The target was YiiD, a putative thioesterase from Mucilaginibacter, or possibly one domain of it. The site lay mainly across its beta strands, with adjoining loops and a short stretch of helix.

Target sequence: MLVSARVLKWLLRFYPPLFFQRIWTVKICHDFTGITLKISKSVFNTNYNHSIFGGTIFSAADICYPVLFHQIFSNKGYSVAVWSRSAEIHFIKKITNKVVFSVNLSAEQIQEVEVQLNQSGKFIRYYPIVICNMIGEVCADLKCEVYIRDLTFTKPDSE

Starting minibinder sequence: SPEKRYRAIRQAYEAYGIPYEEAIDMMDNGDTSGSTDKYYVFKNKDGDLILVVDKDTWRILNVIR

All effects described here were judged at the interface of computationally predicted structures, and neither structures nor outcomes were measured. The binder had 65 residues, and every residue numbered 100 or higher belongs to the target.

At the start, the binder's strands laid Y39, V52 and L61 against target V130, while K38 and Y39 made polar contacts with target D141. Each trial edited the reference, meaning the best design so far, and was compared with it.

Trial 1 combined V41M and N62Y and was predicted to be strongly deleterious. V41, in the first strand, had rested on G136, while N62, in the third, had packed against F101 and hydrogen-bonded to the backbone of S102 and V130. The variant could not be placed reliably. Either larger side chain might have crowded the interface.

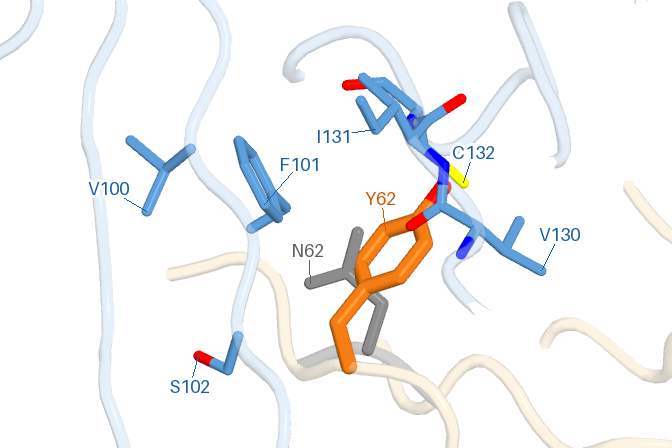
N62Y overlaid on the reference pose near target F101, S102 and V130, with the old side chain gray, the new one orange and target residues blue. The close-ups each come from a single predicted structure, whose polar contacts are dashed; the text goes by what most predictions agree on, which may be fewer bonds.

In trial 2, K43M with L61S was also predicted to be highly deleterious. First-strand K43 had donated a hydrogen bond to the I135 backbone, and third-strand L61 had covered P128 and V130. Methionine lacks that donor and serine offers little nonpolar surface, which may explain why no dependable binding mode emerged.

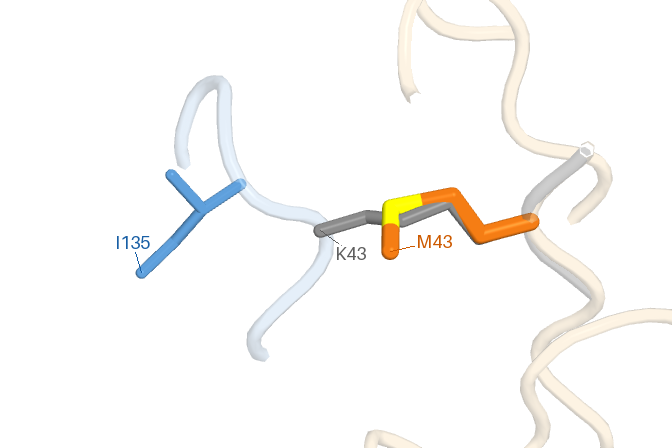
K43M overlaid on the reference pose beside target I135.

Y39F alone, in trial 3, was predicted to be deleterious. The ring, on the first strand, still lay against V130, V138 and D141, but removing its hydroxyl removed the hydrogen bond to D141. That probably mattered in this setting, although N62 also lost its bond to S102.

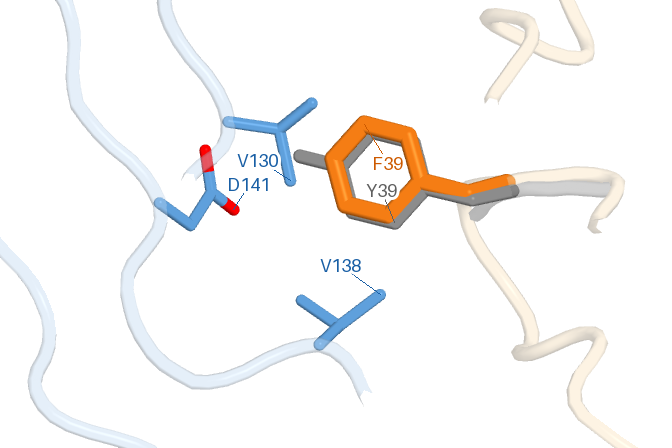
Y39F with target V130, V138 and D141.

Trial 4 paired A15Q with R59Q, and the predicted effect was neutral. Position 15, in the first helix, only brushed the target near N104 with either side chain. Loop residue 59 exchanged a hydrogen bond to Q109 for glancing contact, suggesting that this bond contributed little at that stage.

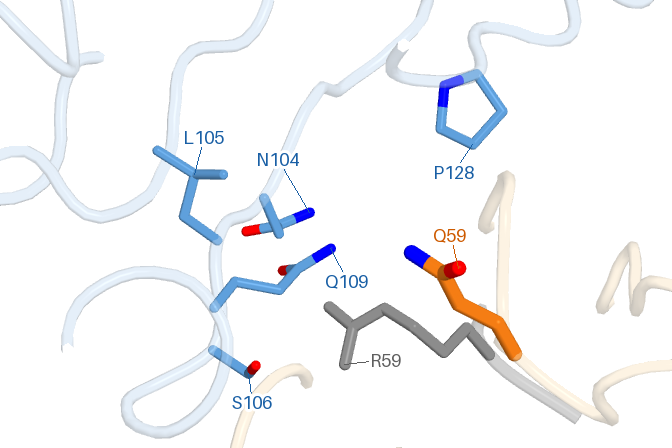
R59Q near target S106, Q109 and P128.

V52P, the edit in trial 5, was likewise predicted to be neutral. Proline in the second strand kept valine's contact with V130 but not with C132. The binder shifted, bringing I50 onto C132 and rearranging the hydrogen bonds at N104, so gains may have offset losses.

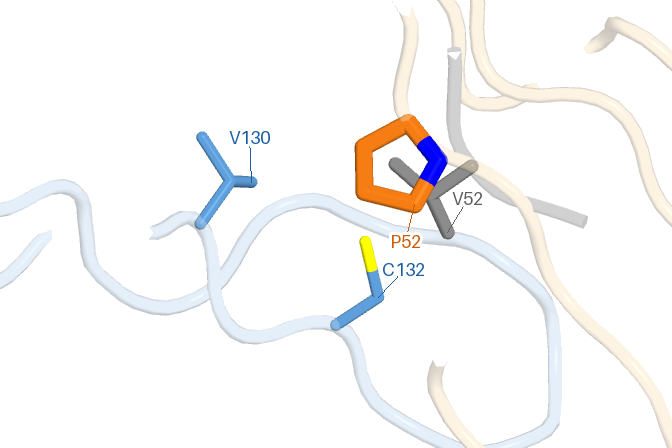
V52P with target V130 and C132.

For trial 6, K43Q plus I50K was predicted to be deleterious. Second-strand I50 had packed on I135 and G136, where K43 also made its backbone bond. A charged lysine may suit that nonpolar contact poorly, but the variant's position was too uncertain to tell.

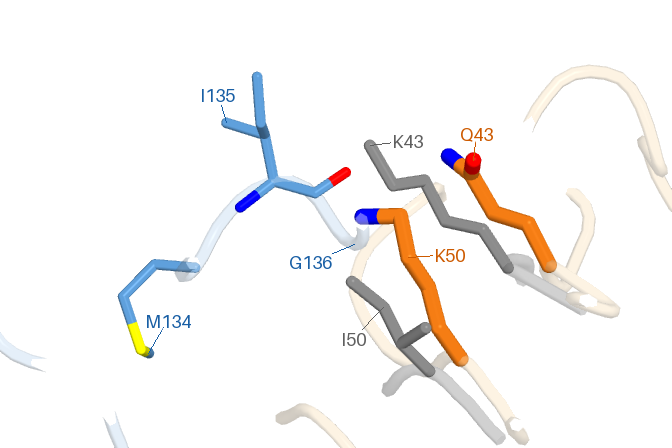
I50K and K43Q near target M134, I135 and G136.

Trial 7 introduced D54E and N62Q, together predicted to be beneficial. Each edit added a methylene while keeping the functional group. Q62 preserved the backbone bonds to S102 and V130 and now packed against both, as well as F101. In the second strand, E54 just reached P128, where aspartate had made no lasting contact. Extra reach plausibly helped, though neither edit was isolated. This design became the reference.

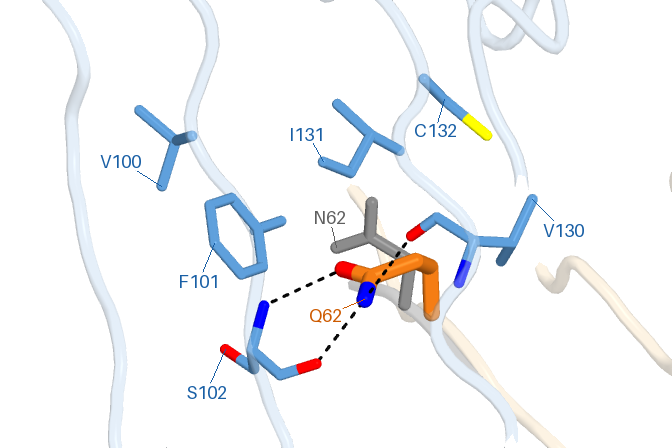
N62Q among target F101, S102 and V130.

G34N, in trial 8, was predicted to be beneficial too. The loop glycine had made no consistent contact, whereas asparagine hydrogen-bonded to the I135 backbone and lay against G136 and E137. A small amide seemed well matched to this target loop, and the edit was carried forward.

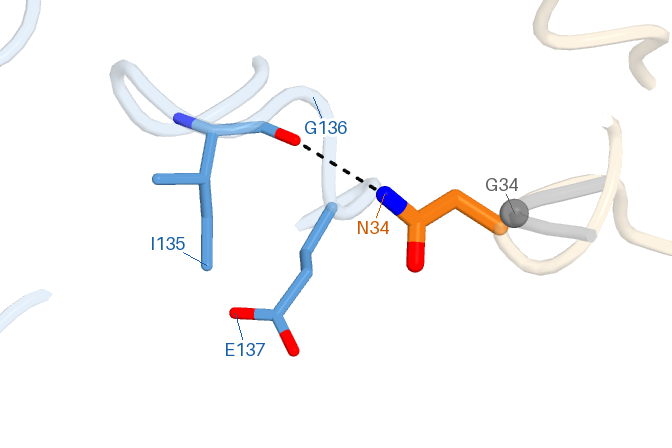
G34N against target I135, G136 and E137.

Trial 9 joined K38R to Y39F, a pairing predicted to be beneficial. Loop residue R38 kept lysine's salt bridge to D141, packed on D141 and K143, and bonded to the L142 backbone, despite the nearby positive charge of K143. F39 remained on V130 and D141 without tyrosine's hydrogen bond or its contact with V138. Since Y39F had been unfavorable alone in an earlier background, arginine's broad, donor-rich head probably drove the gain. Both edits entered the reference.

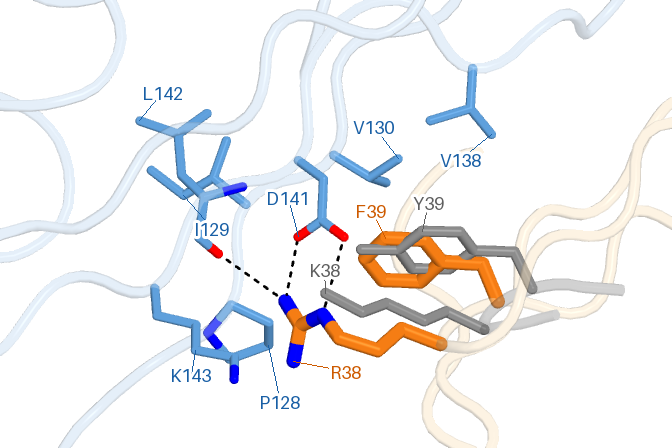
K38R and Y39F with target V130, D141, L142 and K143.

The charge reversal E54K, in trial 10, was predicted to be deleterious. Lysine packed on P128 as glutamate did in the reference, but binder R59 lost the salt bridge it had by then formed with E108. Glutamate may have helped hold that arginine in position.

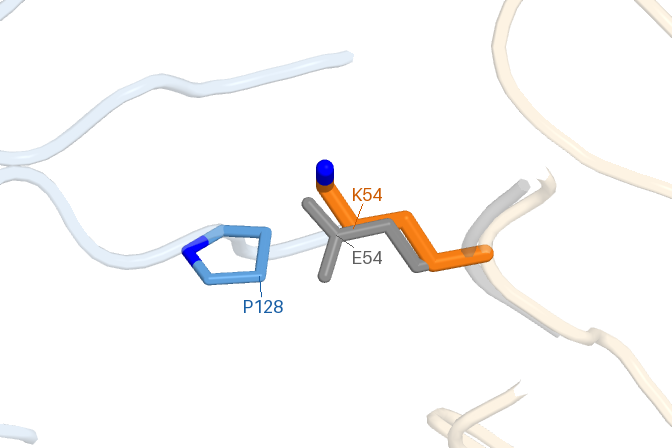
E54K beside target P128.

In trial 11, the prediction for R7K was neutral. The arginine in the first helix had formed a salt bridge with E108, while lysine made no persistent contact. That ion pair therefore appeared dispensable, although the reference kept R7.

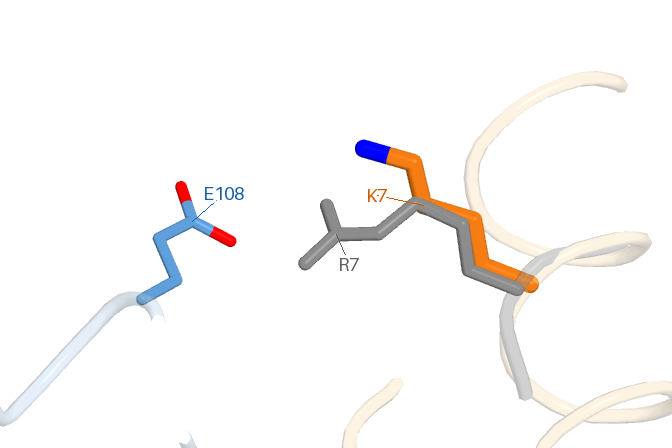
R7K with target E108.

K43E with L61P, in trial 12, was predicted to be severely deleterious. K43 now only grazed I135, but L61 still covered P128 and V130. No trustworthy complex was obtained. Proline could have both reduced that packing and disturbed the third strand, though the glutamate's share was unknown.

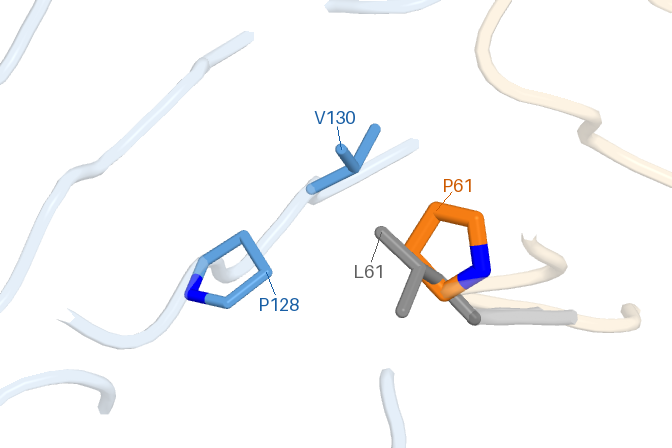
L61P near target P128 and V130.

Trial 13 made R38I and R59N, with a strongly deleterious predicted effect. I38 scarcely reached D141, giving up the salt bridge and the L142 backbone bond. N59 retained only a faint contact with Q109, where arginine had also engaged S106 and E108. Shorter, uncharged residues apparently could not serve these acidic partners.

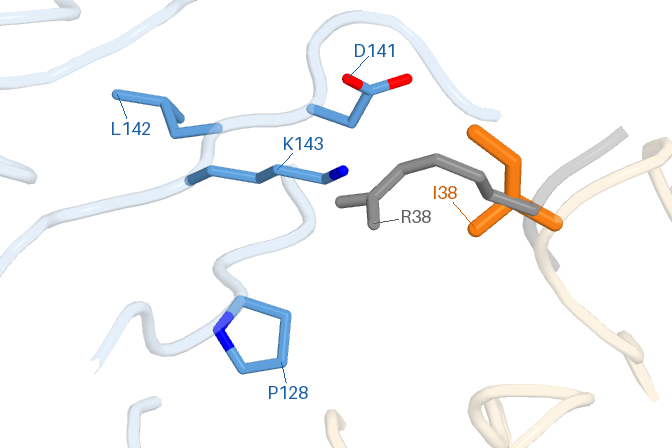
R38I near target D141, L142 and K143.

Trial 14, R38E with E54K, was predicted to be highly deleterious as well. E38 gained a salt bridge to K143 but put negative charge beside D141. K54 stayed on P128, and the bridge from R59 to E108 again disappeared. The drop exceeded that for E54K alone, suggesting that pairing with K143 was a poor substitute for arginine's contacts.

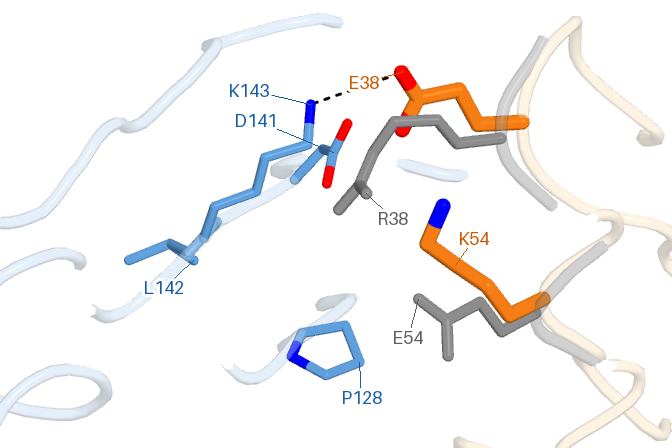
R38E and E54K with target P128, D141 and K143.

R38Y and R59S came together in trial 15 and were predicted to be markedly deleterious. Neither replacement held any stable contact, so the arginines' links to D141 and E108 both vanished. Tyrosine's bulk and hydroxyl did not appear to replace a positive charge.

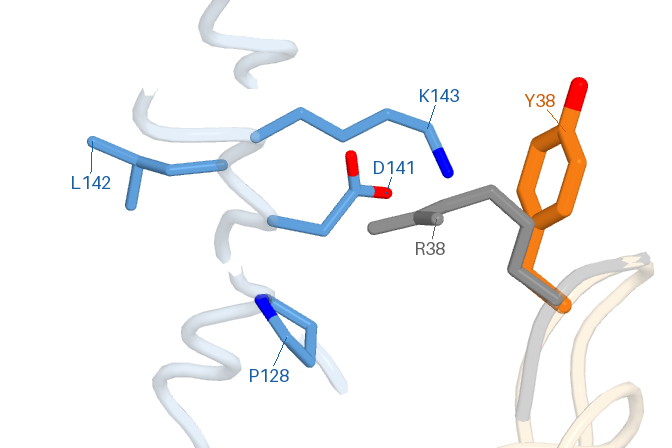
R38Y near target D141, L142 and K143.

In trial 16, N34F with F39Y was predicted to be deleterious. F34 packed along I135, G136 and E137 but could not make asparagine's bonds to the backbone of I135 and G136. Y39 regained its bond to D141, while R38 lost packing on D141 and K143. Either the missing amide or competition around D141 could have been responsible.

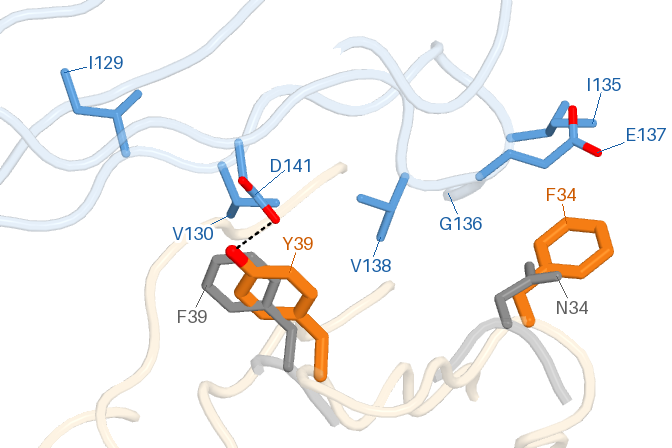
N34F and F39Y with target V130, I135, G136, E137 and D141.

Trial 17 combined E54A and L61I, and the predicted result was strongly deleterious. A54 no longer reached P128, and I61 kept V130 but also left P128. Binder V52 and I64 lost packing, and Q62 lost its bond to V130. Uncovering the proline may have loosened the wider interface.

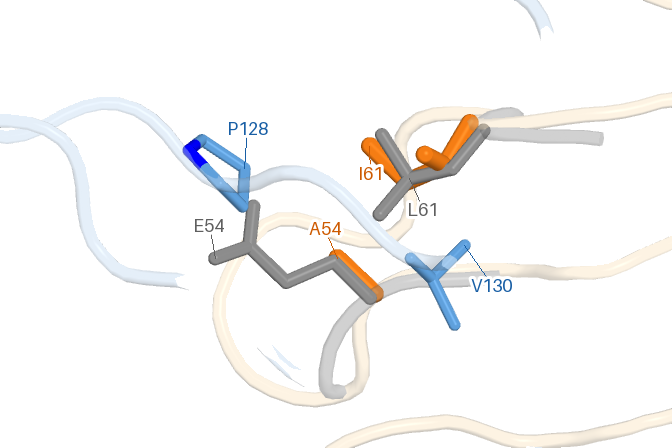
L61I and E54A with target P128 and V130.

F39Q with E54K, in trial 18, was predicted to be severely deleterious. The reference had F39 on V130 and D141 and E54 on P128, but the variant had no reliable placement. Because E54K alone had cost less, replacing the aromatic ring with a polar amide probably added to the damage.

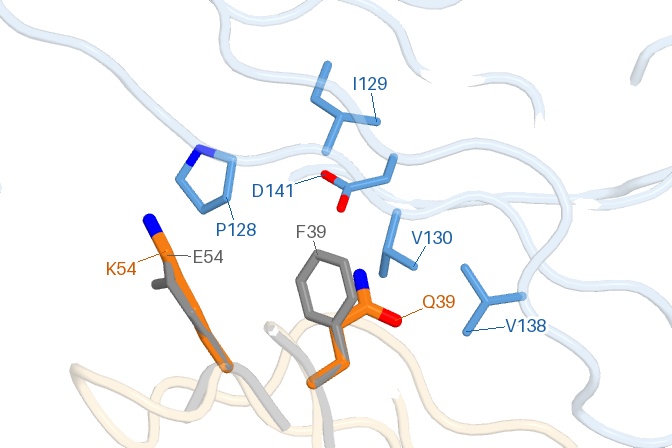
F39Q and E54K overlaid on the reference pose near target P128, V130 and D141.

The best design overall came from trial 9 and carried G34N, K38R, Y39F, D54E and N62Q. It was predicted to be far better than the start, with a confidently modelled interface.

Final sequence: SPEKRYRAIRQAYEAYGIPYEEAIDMMDNGDTSNSTDRFYVFKNKDGDLILVVEKDTWRILQVIR

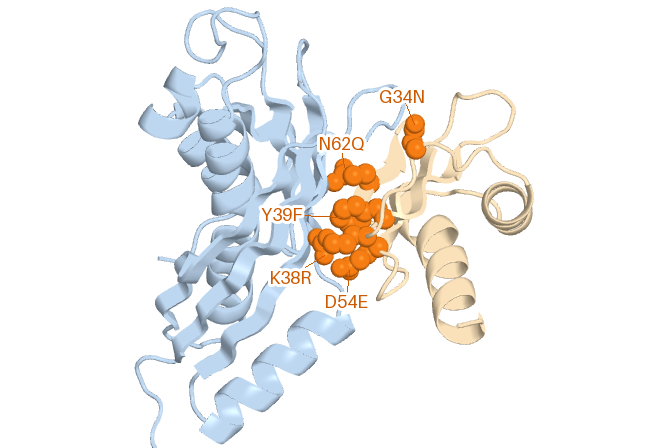
The final complex, with the target pale blue, the binder pale orange and side chains that differ from the start as orange spheres.

For this target, the predictions favored nonpolar cover over P128 and V130, supplied by an aromatic ring at binder position 39 and leucine at 61, with I50 on the neighboring loop. Around that patch they favored arginine at 38 facing D141, and amides able to bond to the target backbone: asparagine at 34 and glutamine at 62. Glutamate at 54 was preferred to lysine, perhaps because it supported R59 against E108. The tested edits at 7, 15 and 52 made little difference.

The predictions argued against positive charge at 54 and, with the caution that these edits came in pairs, against acidic or uncharged residues at 38, bulky rings at 34 or 62, a polar replacement for the ring at 39, and serine, proline or even isoleucine at 61.